User: How can a nanobody grip a patch that mixes acidic side chains with exposed aromatic and aliphatic ones? The target is single-stranded DNA-binding protein from Enterococcus plantarum.

Target: MERGSLMNADNLVVLNGRLTKEVDLRYSQNGNAVAKFTVAVSRSRKEQDGSRKADFHNCIAFLKTAEIIADHFIKGSMIGIVGELQDNNYEKDGVKHYNKQIVVDTFGFRESRASSDN

Starting nanobody: QVQLVESVGGLVQPGDSLRLSCAASGPGFNRLSIAWFRQVPGKEREFVSHITPTGYIKYADSVEGRFTISRDSAKRTVYLQMNTLAPEDTAAYYCAAGEGPRLRRQPDSSEASWGQGTLVTVSS

Co-folded model of the target and the binder:
Amino acid sequence: MERGSLMNADNLVVLNGRLTKEVDLRYSQNGNAVAKFTVAVSRSRKEQDGSRKADFHNCIAFLKTAEIIADHFIKGSMIGIVGELQDNNYEKDGVKHYNKQIVVDTFGFRESRASSDN
Amino acid sequence: QVQLVESVGGLVQPGDSLRLSCAASGPGFNRLSIAWFRQVPGKEREFVSHITPTGYIKYADSVEGRFTISRDSAKRTVYLQMNTLAPEDTAAYYCAAGEGPRLRRQPDSSEASWGQGTLVTVSS
């Protein structure tokens, strides 16, 4: 039993891709873990030159999930995630910034795809 | 900057036990992972174990089942209980403080704080 909570059926994101950099794991004063990372996902359509564009998705994970992701995945690792899309808005110097992030619910290993992409 | 002081190591016989401590002073202990590394002269530093602020623990395969790491937040100290010691455990042991798996994977980062090291010798 990986989780005891229900996923939000109205807001579901599934990604399979590669970490673009090392997972940024931090701990709060109370010791609660927060992991931030970015997943690059190749588009299925090829450009005229034969290359494929990638989209970059910011992800955030909490508590045990954060620690496990940070411990087992490095830059370039394949990862599968299931989560939900949330606003990540902020205001700086009176300017509002409207951003998105994916809050991770569960994850999976995709190591064989990482090997084949080399 | 957090400062780390390891306990005195020692000379022991195969099969013996030894407990090392790593006492921390300075800011941020509650947000830091503490790891133990060891180094045999002429070889690269080897990861031994780490413990996070939440108590998430990892061991190197070579010590799992024999070594136990623990954390006492009130004393700001991390312990490494080393049981069933063998000659291959002979090394200088270092504790280090940092954030997350970077400490384990990239210990040469300038962001980590290191103790001065302590020698453990297991004779045969």

Advisor: It has to cover the greasy surfaces while giving the acids polar partners. The site spans a target strand carrying L25 and Y27 and a helix carrying E67 and D71. Every structure and outcome here is a computed prediction rather than a measurement. Numbering is sequential along each chain, with no antibody scheme. Mutations are always in the binder, made on the best design so far, the template.

User: In CDR2, T52 packs against target Y27 and hydrogen-bonds to E67, while CDR3's E99 forms a salt bridge with target R26. How does predicted affinity change with T52I plus E99S?

Advisor: It falls, and the variant has no reliable pose. Isoleucine lacks the hydroxyl and serine the charge, so either loss could be responsible.

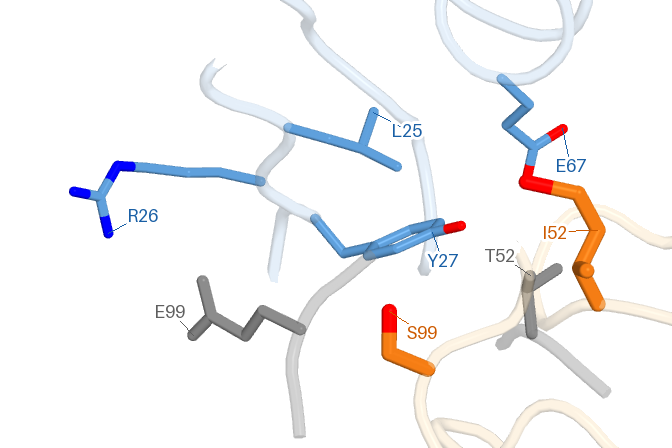
T52I and E99S beside target L25, R26, Y27 and E67, with old side chains gray, new ones orange and target residues blue. Throughout, dashed lines are the polar contacts of just the one model drawn; only those that persist from model to model count as bonds in the text.

User: P53 rests on target Y27, and CDR3's R105 touches target I74 and hydrogen-bonds to the backbone of A70 and D71. What do P53L and R105K do?

Advisor: They lower predicted affinity, leaving the pose uncertain. Leucine may fit poorly or lysine may miss arginine's bonds, but the effects can't be separated.

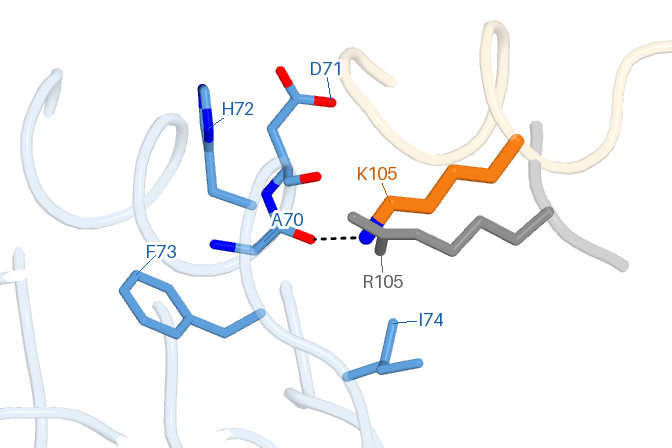
R105K near target A70, D71 and I74.

User: CDR2's Y56 lies against target E67 and D71, hydrogen-bonding to the latter, which binder K58 grazes. With Y56F and K58E, which way would binding move?

Advisor: Downward, by prediction, with no dependable pose. Removing the hydroxyl and placing an acid near target D71 are both plausible causes.

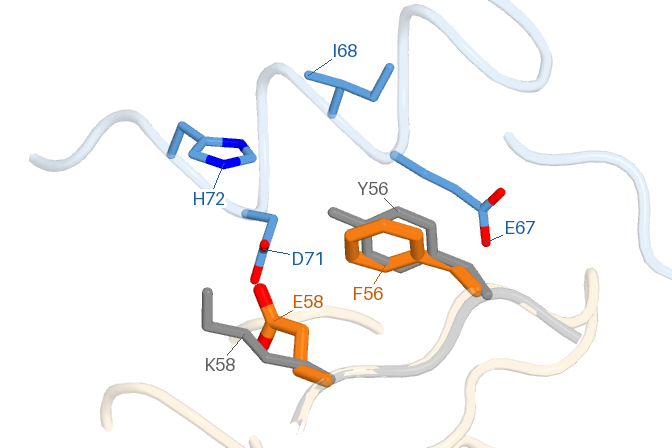
Y56F and K58E, laid onto the earlier pose, near target E67 and D71.

User: P101 in CDR3 sits against target L25 and A70. What follows from P101L?

Advisor: Predicted affinity rises, and this becomes the template. Leucine keeps those contacts and reaches target D71, probably filling the space between strand and helix better. Binder T52 gains a hydrogen bond to target Y27, though binder T54 stops packing on target E67. Binder R102 pairs with target D24 but also nears the like-charged R26.

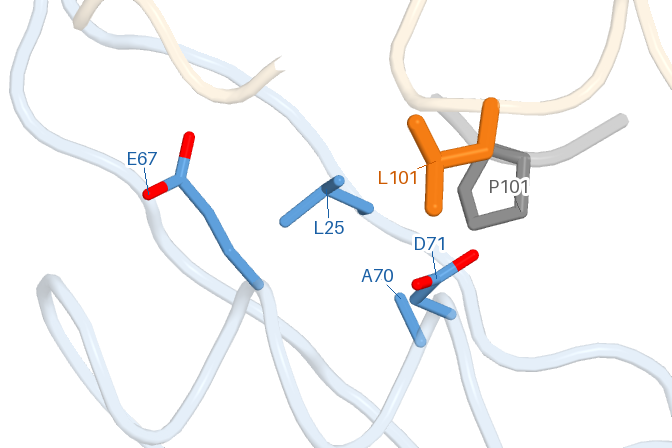
P101L among target L25, E67, A70 and D71.

User: Y56 still packs along target E67 and D71 and bonds to D71. What does Y56K do?

Advisor: It sharply lowers predicted affinity, and no convincing pose emerges. Although lysine complements the acids in charge, it probably can't replace a flat, rigid ring.

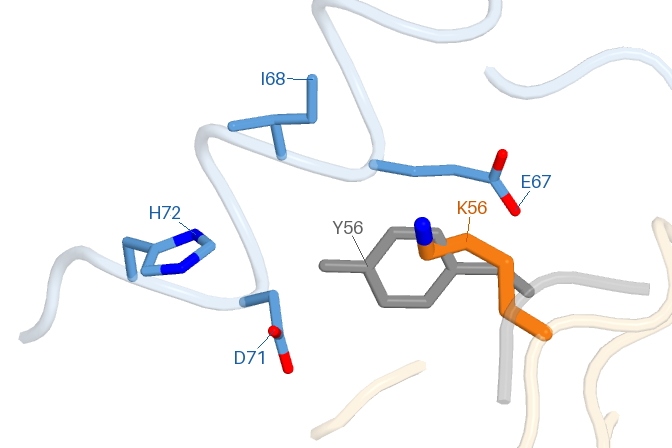
Y56K beside target E67, I68, D71 and H72.

User: G100 in CDR3 only brushes target L25 and Y27. Where would G100M take binding?

Advisor: Far downward in the prediction, without a trustworthy pose. There may be no room for a side chain, or the loop may need glycine's flexibility.

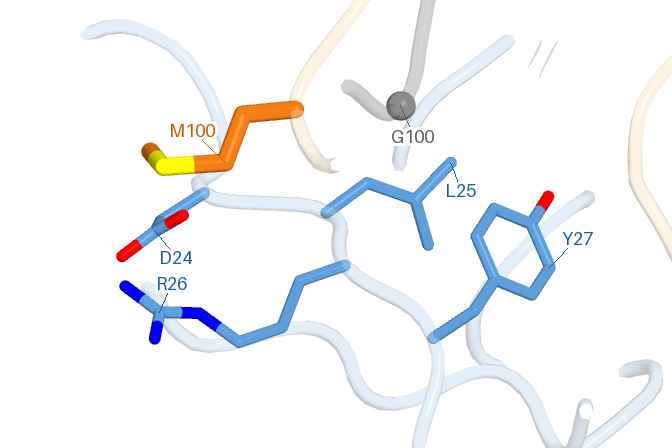
G100M near target L25, R26 and Y27.

User: R105 bonds to the target backbone at A70 and D71. How about R105E?

Advisor: Predicted affinity falls. Glutamate can't donate those hydrogen bonds and sits near target E22, which likely repels it.

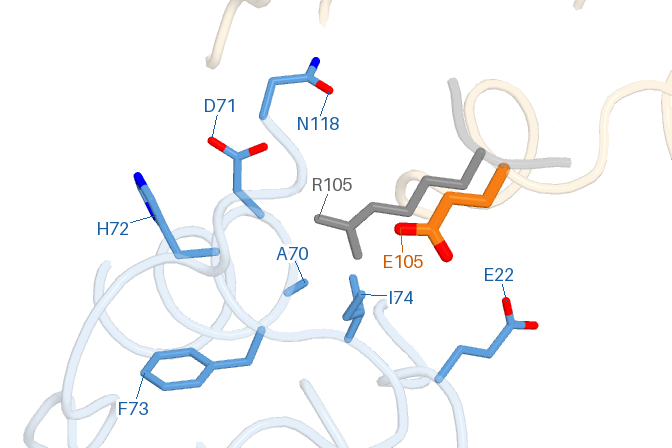
R105E near target E22, A70 and D71.

User: CDR2's T54 touches target Y27 and hydrogen-bonds to E67. What does T54S do?

Advisor: It raises predicted affinity and joins P101L in the template. Serine keeps the bond to target E67 without the Y27 contact, while binder K58 loses a salt bridge to target D71. The hydroxyl seems to be the useful part, though the contacts don't explain the gain.

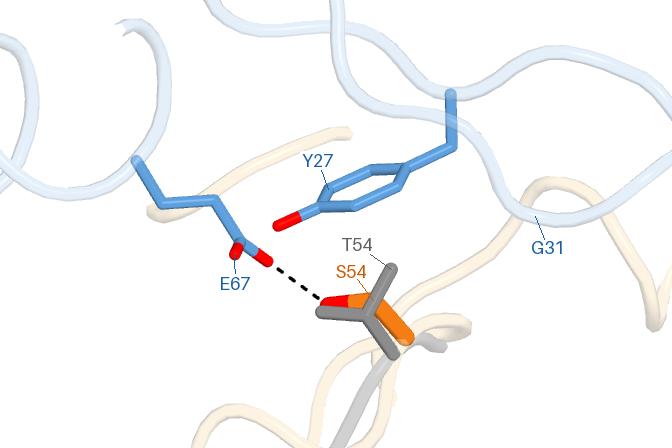
T54S near target Y27, G31 and E67.

User: Now S54 bonds to target E67, and Y56 packs there and bonds to D71. Which direction for S54N with Y56M?

Advisor: Steeply downward, most likely. In the model, asparagine keeps the bond to target E67 and touches Y27, while methionine packs on both acids but makes no hydrogen bond to D71. That loss is a suspect, though asparagine's bulk could also matter.

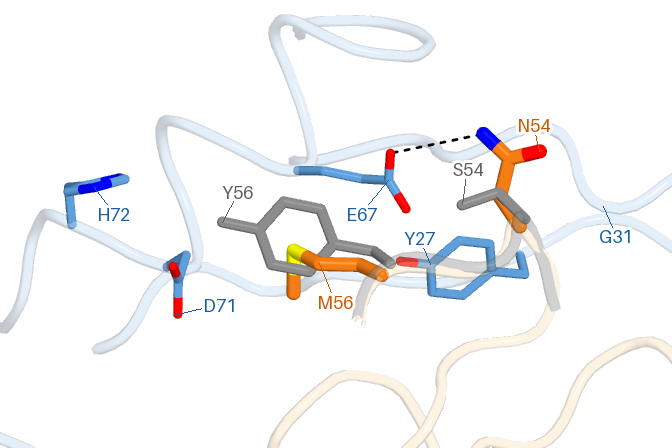
Y56M and S54N near target Y27, E67 and D71.

User: P53 packs against target Y27. What comes of P53V?

Advisor: Predicted affinity falls sharply. Valine touches target Y27 and G31, and binder K58 regains its salt bridge, so the contacts offer no explanation. Proline may help shape CDR2 for this pose.

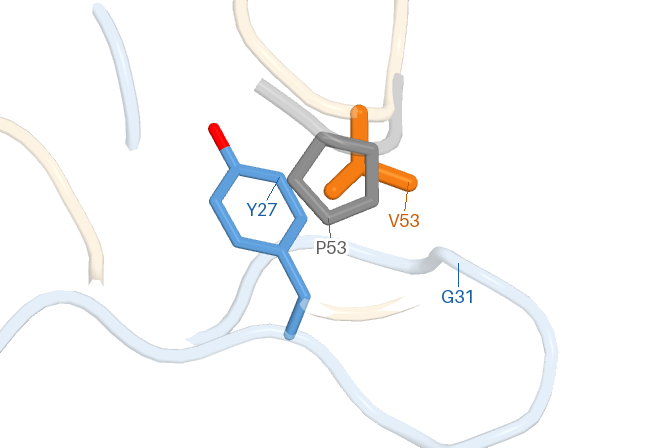
P53V beside target Y27 and G31.

User: L101 contacts target L25, A70 and D71. What does L101A do?

Advisor: It lowers predicted affinity. Alanine reaches only target A70, and binder T52 loses its bond to target Y27. CDR2 picks up contacts with the target helix, including K58's salt bridge, but these apparently don't replace leucine's hydrophobic bulk.

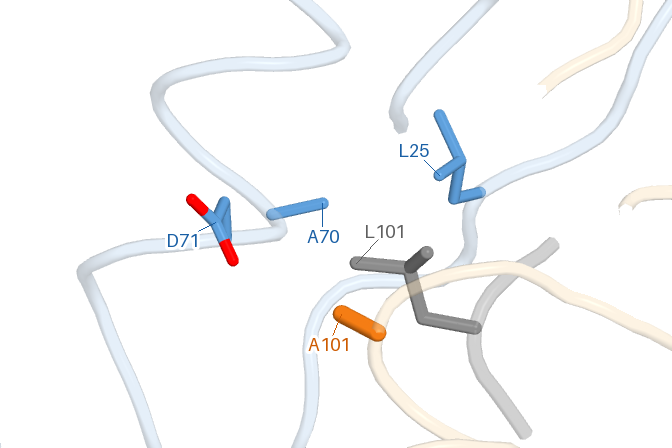
L101A near target L25, A70 and D71.

User: R105 retains its bonds to the target backbone at A70 and D71. Where would R105Q move binding?

Advisor: Probably nowhere: the prediction stays about flat and the template stands. Glutamine keeps the bond to target A70, suggesting that a neutral donor suffices.

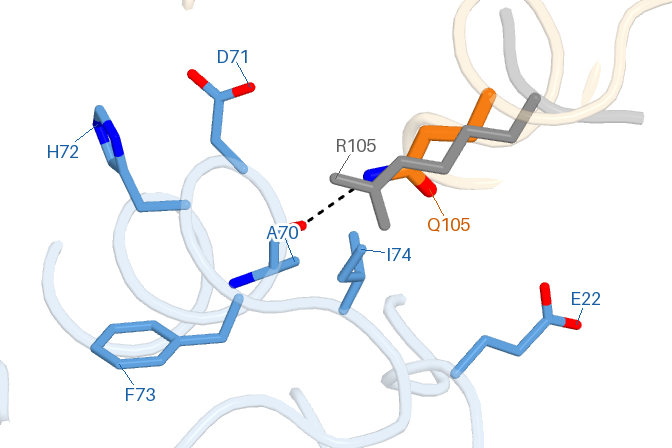
R105Q near target E22, A70 and D71.

User: In CDR1, R31 lies along target Y27, S28 and Q29. What changes with R31D?

Advisor: Predicted affinity holds roughly steady, so arginine stays. Aspartate packs on target Y27 and hydrogen-bonds to Q29. These neighbors are uncharged, which may be why either charge is tolerated.

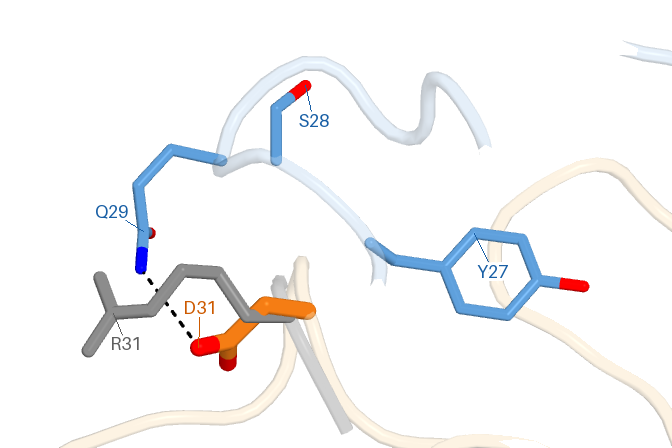
R31D beside target Y27, S28 and Q29.

User: What does Y56H do, given tyrosine's packing on target E67 and D71 and its bond to D71?

Advisor: It lowers predicted affinity. Histidine hardly meets either acid, so its smaller ring probably lacks the reach.

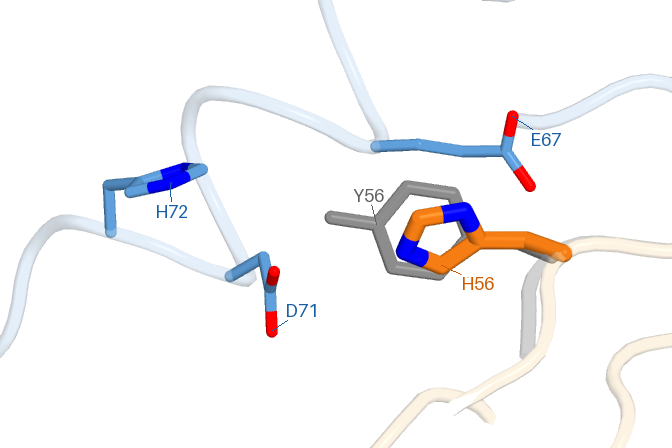
Y56H near target E67, D71 and H72.

User: P53 sits on target Y27, and R105 bonds to the target backbone at A70 and D71. Which way would P53V and R105Q together send binding?

Advisor: Upward, the prediction says, and both enter the template. The pose shifts: V53 just skims target G31 and N32, and Q105 skims D71. Binder T52 leaves target Y27 to pack on E67, binder S54 reaches target L63, and binder R31 trades target S28 for N30. Neither mutation helps alone, so perhaps giving up arginine's backbone bonds permits a position that suits valine.

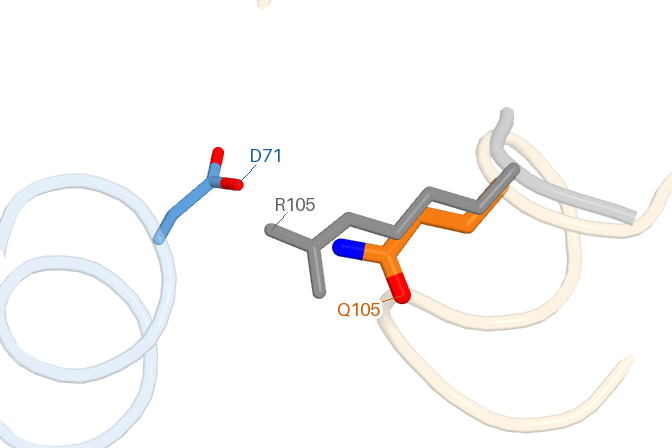
R105Q near target D71, with the old binder laid onto the new pose.

User: Y56 now covers target E67, I68 and D71, still bonding to D71. What follows from Y56G?

Advisor: Predicted affinity falls steeply, with no credible pose. Glycine offers neither ring nor hydroxyl, presumably leaving that stretch of helix bare.

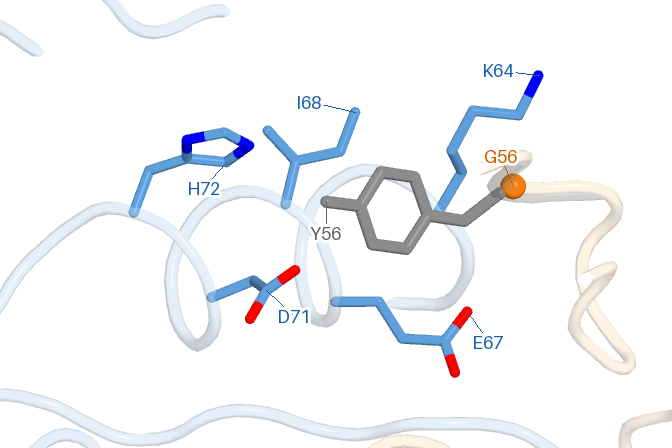
Y56G, laid onto the earlier pose, near target E67, I68 and D71.

User: E99 now leans on target Y27. What does E99R do?

Advisor: It lowers predicted affinity. Arginine makes only glancing contact with that ring, and its charge may be unwelcome given the neighboring target R26.

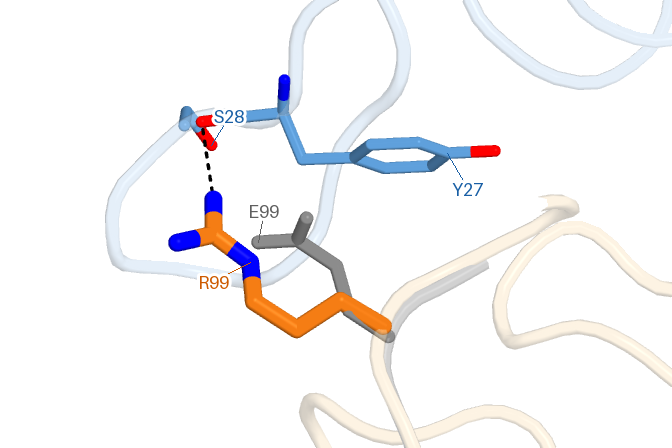
E99R near target Y27 and S28.

User: Which design is best overall?

Advisor: The one carrying P53V, T54S, P101L and R105Q. Its predicted binding is far better than the start's, although the modelled interface is only moderately confident.

Final nanobody: QVQLVESVGGLVQPGDSLRLSCAASGPGFNRLSIAWFRQVPGKEREFVSHITVSGYIKYADSVEGRFTISRDSAKRTVYLQMNTLAPEDTAAYYCAAGEGLRLRQQPDSSEASWGQGTLVTVSS

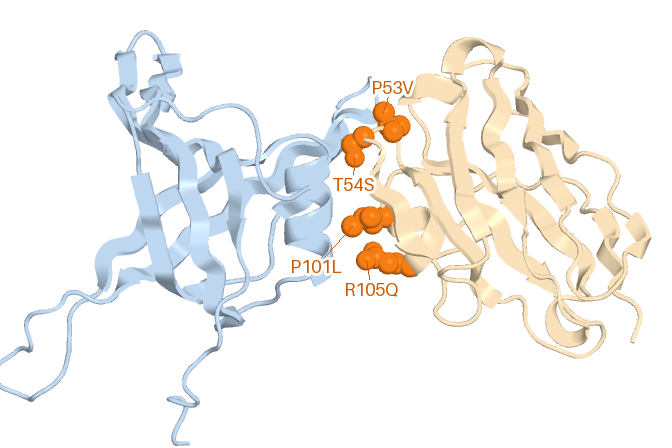
The whole final complex, target pale blue and binder pale orange, with side chains that differ from the start as orange spheres.

User: What does this target want from a binder?

Advisor: The predictions favor polar partners along the acidic helix. Binder T52 and S54 offer small hydroxyl side chains to target E67, with S54 also contacting L63 and K64. Binder Y56 lays its ring across target E67 and I68 and bonds to D71, which also forms salt bridges with binder K58 and R104. Every variant replacing that tyrosine fares worse.

Between helix and strand, they favor leucine at binder 101, packing on target L25, E67 and D71 while its backbone bonds to Y27. Beside it, they favor glycine at 100 and glutamate at 99, the latter resting on target Y27. Binder 31, at the target loop, looks more permissive.

They disfavor shrinking 101, bulk at 100, arginine at 99 and an acid at 105. Valine at 53 is favored only alongside glutamine at 105, so those positions are best judged together.